The target is a bacterial protein resembling a translation elongation factor, and the chain used here may be a single domain of it. Its binding site is a patch of β-strands bordered by loops, against which lies a helical minibinder of 92 residues. All the structures are predictions, and every verdict on binding is computed from their interfaces rather than measured.

Target sequence: MEIKVGTISHTYEKIGVAVVELIESLRVGDLIHISGHRSDLTQRVDSMQLEHQHVQAADRGQSVGLKVSGEVREHDIVYKIIEED

Starting binder: MSPEEADRRSAEIVREADRLAERYVEKIRGERSRRVFLELREEFRRKAGPLIEELAEVMLEQGEDPEEVKDMSKIAMGFRLDDLEVMFRRSQ

The target's strands contribute His10, Thr11, Tyr12, Val17, Gly65, Leu66 and Lys67 to the site, and its loops add Lys14, Ile15, Ser47, Gln49, His52 and His54. The binder meets them mainly through its third helix, while its first two helices reach Lys14. Each design is made from, and compared with, the best one so far, called the template. Substituted residues always belong to the binder, and the partners they touch belong to the target.

The first design has asparagine in place of Phe79, a third-helix residue whose ring rests against the target's Val17, Ser47, Gln49, Gly65, Leu66 and Lys67. The expected effect is that binding gets much weaker. The prediction no longer settles on a reliable bound arrangement, presumably because a small amide cannot cover the surface that the ring buries.

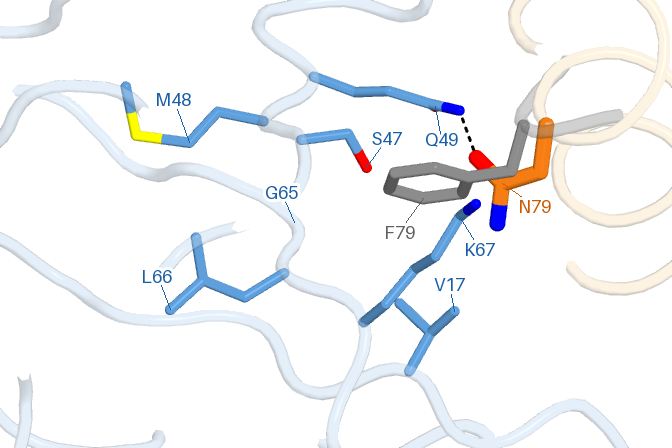
Asparagine in place of Phe79 near the target's Val17, Gln49 and Lys67, with the old side chain gray, the new one orange and target residues blue. The close-ups each come from a single predicted structure, whose polar contacts are dashed; the description keeps to bonds found in a majority of the models.

Alanine in place of Phe79 comes with two first-helix substitutions: glutamine in place of Asp7, which forms a salt bridge with the target's Lys14, and glutamate in place of the binder's Val14, which grazes that lysine. Predicted affinity falls steeply, and the binder's position is again uncertain. Losing the ring could be enough, although the other substitutions may contribute.

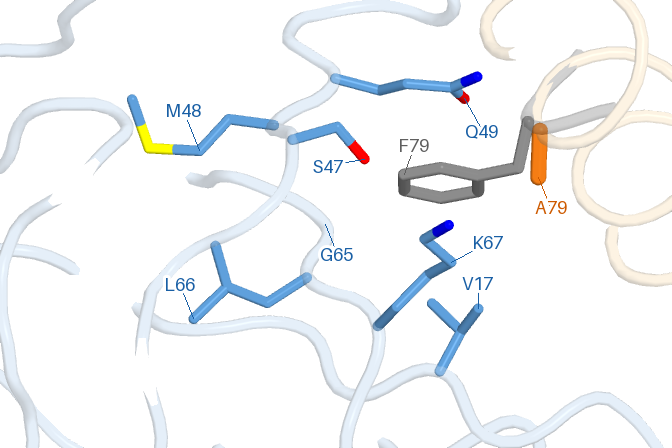
Alanine in place of Phe79, laid onto the template's pose near the target's Val17, Gln49 and Lys67.

Tyrosine in place of Phe79 adds a hydroxyl to the ring in the same pocket. The computed effect on binding is negative. Tyr79 retains much of the packing and hydrogen-bonds to the target's backbone at Gly65 and Leu66, but the binder's Gly78 loses its backbone hydrogen bond to Gln49. Accommodating the hydroxyl may shift the helix and cost more than the new bonds repay.

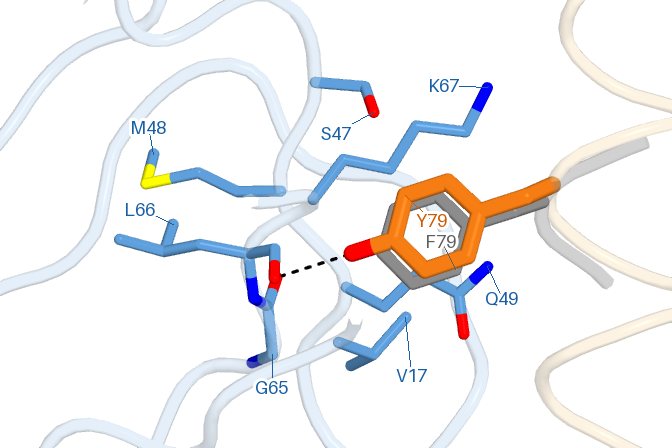
Tyrosine in place of Phe79 beside the target's Val17, Gly65 and Leu66.

Leucine in place of Phe79 offers this pocket a branched aliphatic group. According to the prediction, the variant binds far worse than the template. Leu79 packs only against Val17 and Lys67, and the Gly78 hydrogen bond disappears. Hydrophobicity alone seems insufficient without the ring's reach and flat shape.

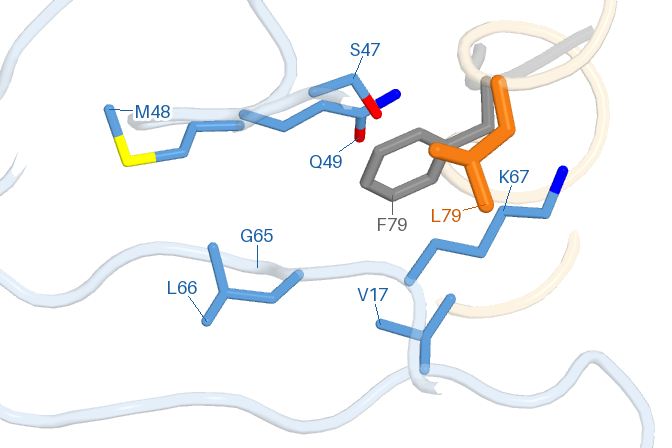
Leucine in place of Phe79 among the target's Val17, Ser47, Gln49 and Lys67.

On the same helix, Lys74 leans against the target's His52. Serine in place of Lys74 is expected to make the binder neither tighter nor looser. Ser74 forms a hydrogen bond with the histidine, apparently an even trade for the lysine's packing.

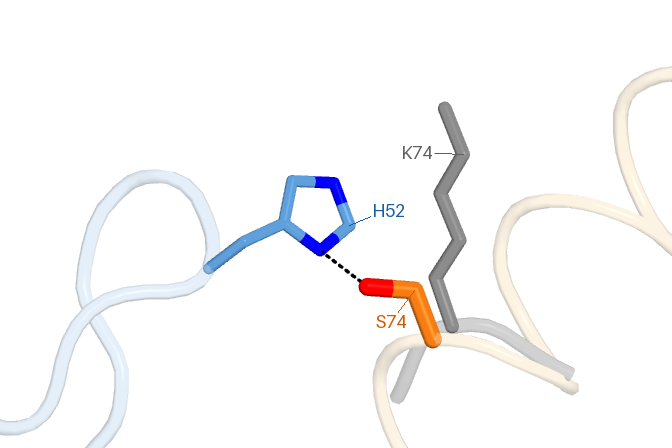
Serine in place of Lys74 beside the target's His52.

The next design has leucine in place of Ser10, which touches the target's Lys14; isoleucine in place of Glu68, which hydrogen-bonds to His10 and packs against it and Tyr12; and tryptophan in place of Ile75, which sits against Tyr12, Ile15 and Val17. The modelled hold on the target is much looser. Leu10 still meets Lys14, but Ile68 keeps only Tyr12. Trp75 leaves Ile15 and spreads toward Val19, Gln49, His52 and Gly65, while the binder's Met59 parts from Lys14. The bulky indole may displace the binder, though the lost His10 bond could matter too.

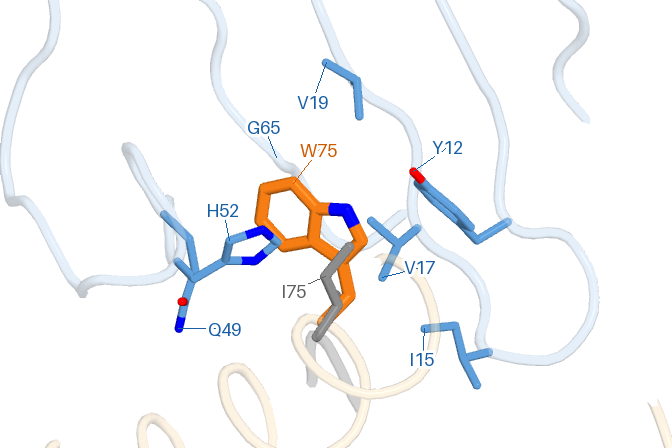
Tryptophan in place of Ile75 among the target's Tyr12, Ile15, Val17 and His52.

Tyrosine in place of Asp83 changes the third-helix residue that forms a salt bridge with the target's Lys67. Binding is expected to weaken. Tyr83 finds no lasting partner, so the charge pair appears to be surrendered for nothing.

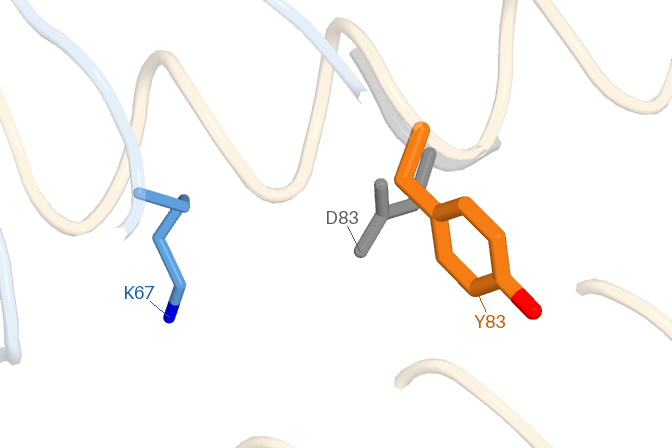
Tyrosine in place of Asp83 near the target's Lys67.

Glutamine in place of Ala76, which touches the target's Ile15, is combined with asparagine in place of the pocket residue Phe79. Predicted affinity drops sharply, and no dependable complex emerges. Asn79 does the same alone, so little can be learned here about Gln76.

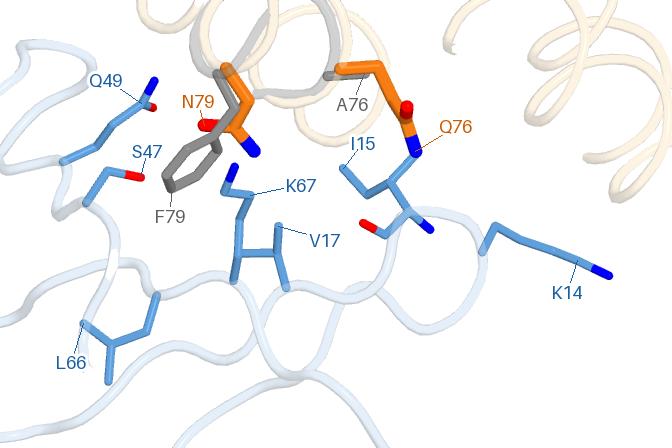
Asparagine in place of Phe79 and glutamine in place of Ala76, laid onto the template's pose near the target's Ile15, Val17 and Lys67.

Aspartate in place of Glu68 shortens the side chain that meets the target's His10 and Tyr12. Alongside it comes glutamine in place of Asp82, which hydrogen-bonds to Gln49 and lies against His54. The modelled effect on binding is negative. Asp68 only brushes its partners, Gln82 hydrogen-bonds to His54 instead, and the backbone bond to Gln49 passes from the binder's Gly78 to Ile75. Insufficient reach at position 68 is a plausible cause, but it is not isolated.

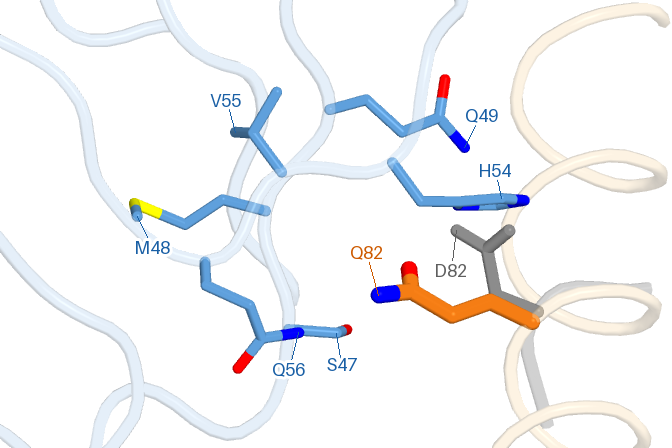
Glutamine in place of Asp82 beside the target's Gln49 and His54.

Threonine in place of Ile75 sets a smaller, partly polar side chain against the target's Tyr12, Ile15 and Val17. The variant is predicted to bind worse than the template. Thr75 keeps Ile15 and Val17 but loses Tyr12, which the binder's Met72 now touches. This nonpolar patch probably favors isoleucine's fuller hydrocarbon surface.

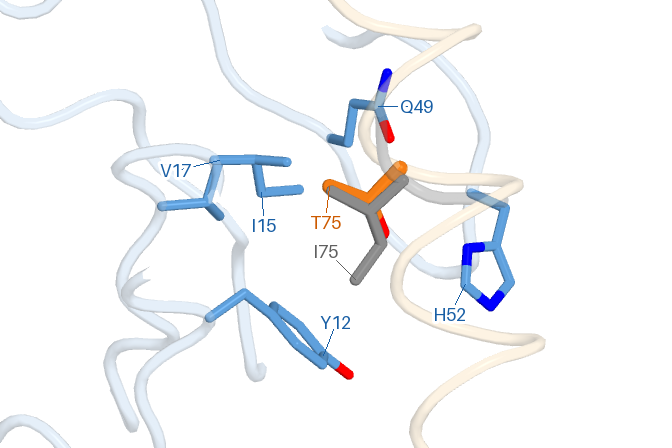
Threonine in place of Ile75 near the target's Tyr12, Ile15 and Val17.

Isoleucine in place of Lys74, the neighbor of the target's His52, is predicted to make a tighter binder, and this design becomes the template. Ile74 also packs against His52, and a compact nonpolar group may cover the imidazole better than a flexible lysine or a small serine. The gain comes even though the binder's Gly78 and Asp82 both lose their hydrogen bonds to Gln49.

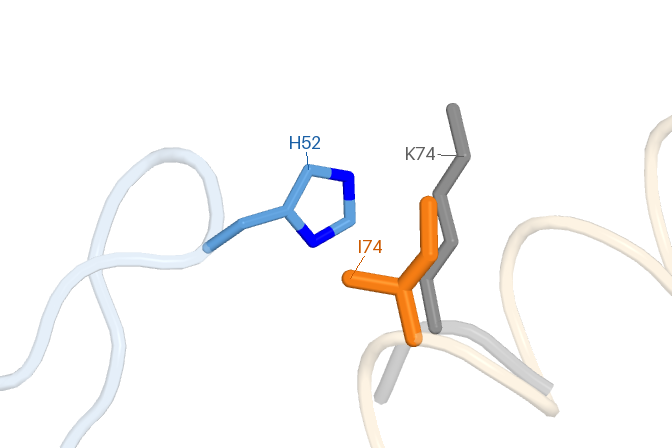
Isoleucine in place of Lys74 beside the target's His52.

In this template, Asp82 packs against and hydrogen-bonds to the target's His54, and Asp83 still pairs with Lys67. With threonine in place of Asp82 and isoleucine in place of Asp83, the computed hold is far looser. Thr82 keeps only the packing, and Ile83 has no stable contact. The binder's Ile75 also loses touch with His52, although Gly78 regains its bond to Gln49. Removing both carboxylates near a lysine and a histidine probably costs electrostatic attraction.

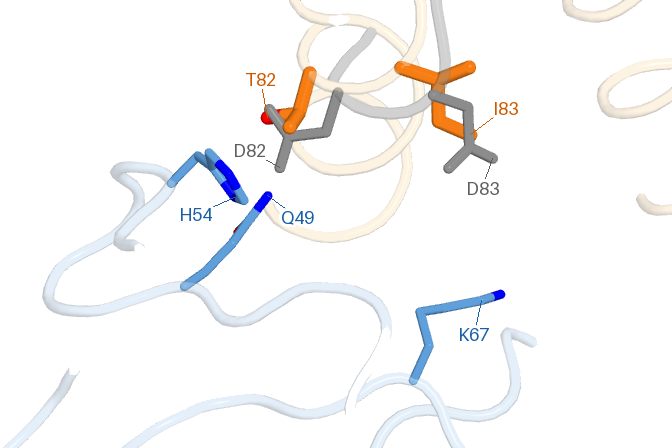
Threonine in place of Asp82 and isoleucine in place of Asp83 near the target's Gln49, His54 and Lys67.

Glutamine in place of Met72 and glutamine in place of Ala76 alter residues a helical turn apart, both touching the target's Ile15. The predicted effect is stronger binding, and both substitutions pass into the template. Each glutamine packs against Ile15, Gln72 also reaches Tyr12, and the backbone of the binder's Ile75 gains a hydrogen bond to Gln49. Glutamine's methylenes can cover a nonpolar edge while its amide stays in water, which may suit this site, but neither substitution can be credited separately.

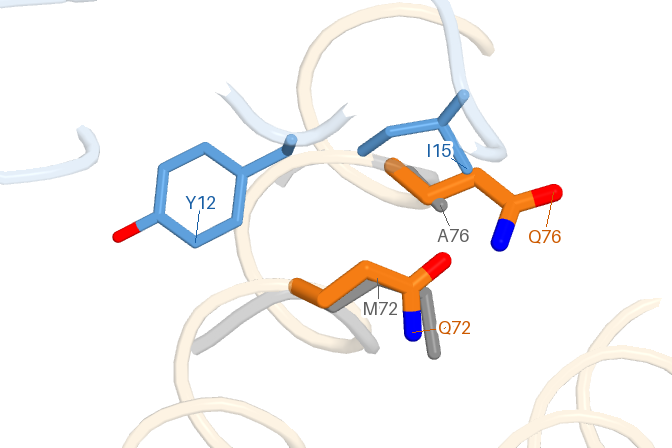
Glutamines in place of Met72 and Ala76 beside the target's Tyr12 and Ile15.

Methionine in place of Gln72, against the target's Tyr12 and Ile15, is paired with histidine in place of Asp82, the hydrogen-bond partner of His54. Predicted affinity stays about level, and the template is unchanged. Met72 keeps the glutamine's contacts, and His82 lies against His54 without the hydrogen bond. Either both positions are tolerant or the effects cancel.

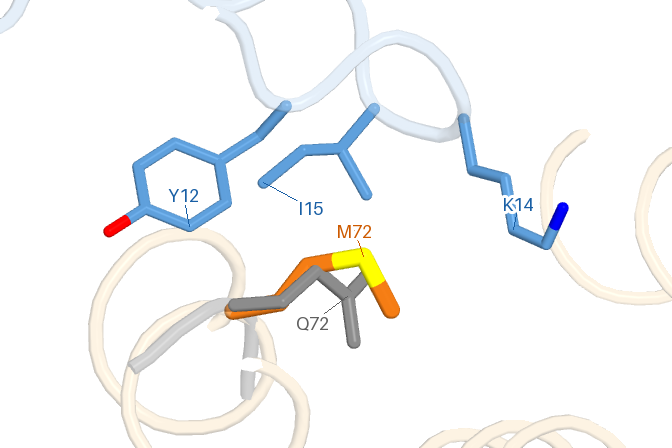
Methionine in place of Gln72 near the target's Tyr12, Lys14 and Ile15.

Threonine in place of Ile74, which covers the target's His52, accompanies glycine in place of Phe79, whose pocket here includes Met48. The computed effect on binding is strongly negative, and the binder cannot be placed with confidence. Glycine empties the pocket and tends to destabilize helices, so it is the likelier cause.

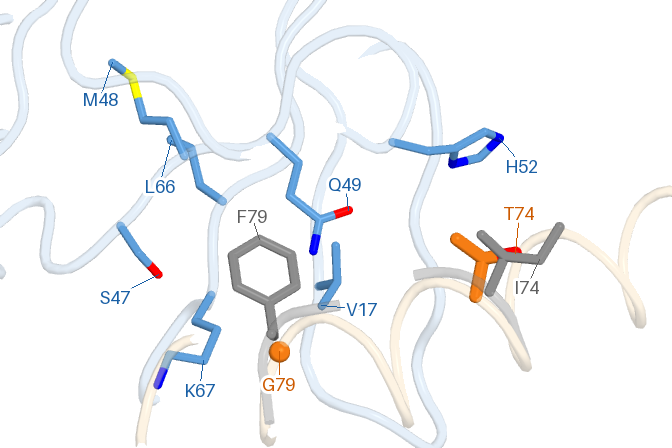
Glycine in place of Phe79 and threonine in place of Ile74, laid onto the template's pose near the target's Val17, His52 and Lys67.

Methionine in place of Gln72 and histidine in place of Asp82, facing the target's Tyr12, Ile15 and His54 as before, are now joined by tyrosine in place of Arg80, a third-helix residue with no regular target contact. The prediction has this variant binding better, and all three substitutions enter the template. Met72 and His82 pack as they did previously. Since that pair alone is neutral, Tyr80 appears to make the difference, yet the contacts do not show how. It has no persistent partner, while the binder's Asp83 loses its salt bridge and Glu68 its packing against His10.

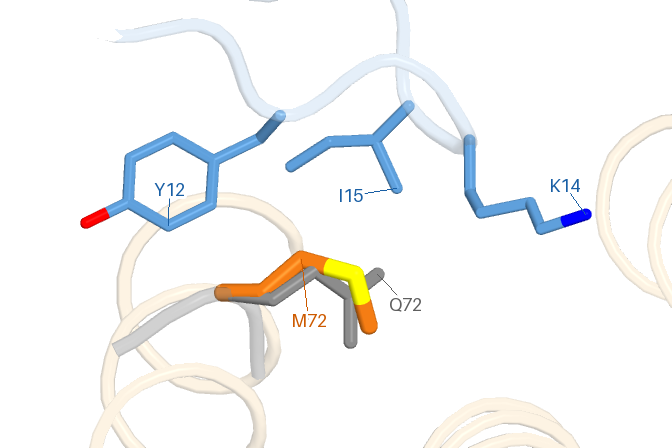
Methionine in place of Gln72, shown with the target's Tyr12, Lys14 and Ile15.

Another design has leucine in place of Glu68, which hydrogen-bonds to the target's His10 and touches Tyr12; arginine in place of Ile74, against His52; and threonine in place of Phe79, whose ring now also meets His54. The modelled result is a much looser binder. Leu68 merely packs against His10, Arg74 stays on His52, and Thr79 hydrogen-bonds to Gln49 but packs only against Lys67. New hydrogen bonds from the binder's Asp71 to Tyr12 and His52 do not compensate. The vacated pocket is again the chief suspect.

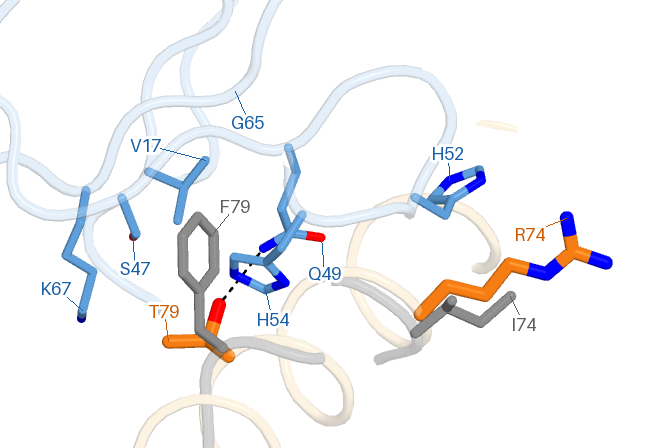
Threonine in place of Phe79 and arginine in place of Ile74 near the target's Val17, Gln49, His52 and Lys67.

Valine in place of Ser10, beside the target's Lys14, comes with alanine in place of the second helix's Leu55, which skims Ile15, and valine in place of Ile75, which now spans Tyr12, Ile15, Val17 and His52. The predicted hold is looser. Val10 keeps its contact, Ala55 has none, and Val75 loses Tyr12 and His52, although the binder's Val14 now meets Ile15 and Glu68 packs against His10 again. The resemblance to Thr75 suggests that length matters at position 75, with the other substitutions possibly contributing.

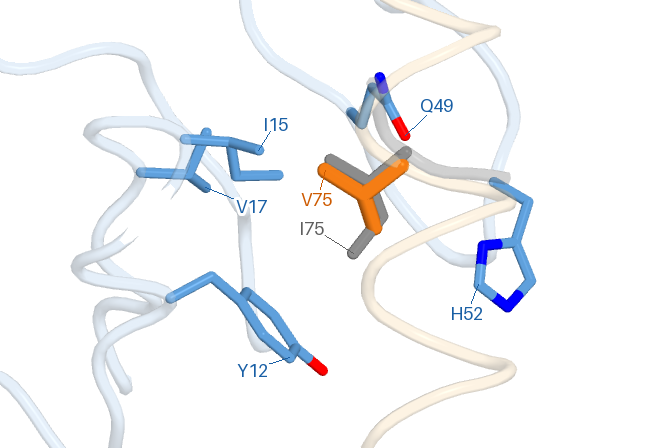
Valine in place of Ile75 among the target's Tyr12, Ile15, Val17 and His52.

Threonine in place of Ile75 and leucine in place of Phe79 alter both side chains that converge on the target's Val17. The predicted effect is weaker binding. Thr75 loses Tyr12 and His52, Leu79 only skims the pocket, and the binder's Glu68 leaves Tyr12. Asp71 again hydrogen-bonds to Tyr12 and His52, but these bonds seem a poor replacement for close nonpolar packing.

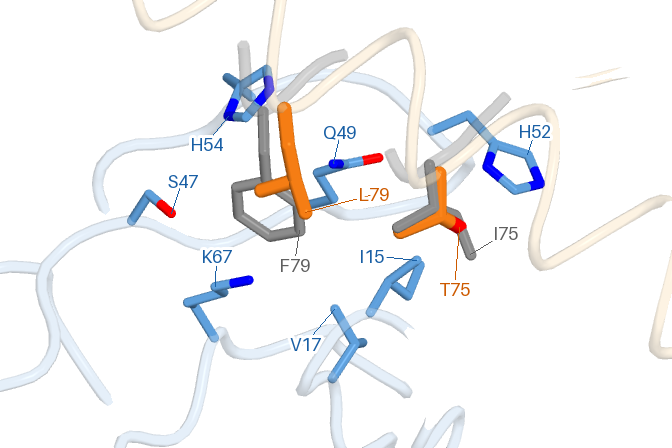
Leucine in place of Phe79 and threonine in place of Ile75 near the target's Ile15, Val17, His52 and Lys67.

The best design overall is therefore the template that introduced Tyr80. It differs from the start by Ile74, Gln76, Tyr80 and His82, with methionine restored at position 72. Its interface is modelled with confidence, and it is predicted to bind far better than the starting design.

Final binder: MSPEEADRRSAEIVREADRLAERYVEKIRGERSRRVFLELREEFRRKAGPLIEELAEVMLEQGEDPEEVKDMSIIQMGFYLHDLEVMFRRSQ

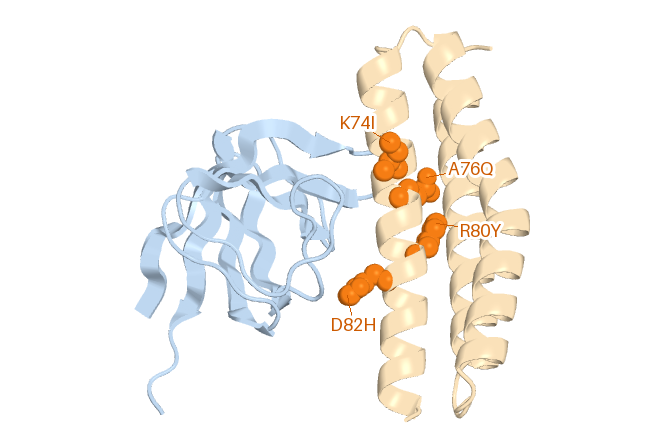
The whole final complex, with the target pale blue, the binder pale orange and the side chains that differ from the start as orange spheres.

Against this target, the predictions favor a helix anchored by phenylalanine at position 79, in the pocket around the target's Val17, Ser47, Gln49, Leu66 and Lys67, and by isoleucine at 75, across Tyr12, Ile15, Val17 and His52. They also favor a branched nonpolar residue at 74, against His52. Methionine or glutamine at 72, together with glutamine at 76, suits the edge around Ile15. Aspartate or histidine at 82 can face His54, and tyrosine at 80 appears helpful for reasons the contacts leave open.

Aspartate is worth keeping at 83, although its salt bridge to the target's Lys67 does not persist in the best design. Glutamate at 68, reaching His10, and aspartate at 7, paired with Lys14, are also retained, on the weaker evidence of combined substitutions. The predictions argue most clearly against replacing Phe79, even with tyrosine or leucine, and against shrinking Ile75, and they give no support to tryptophan at 75. Extra hydrogen bonds do not make up for a poorer fit at these anchors.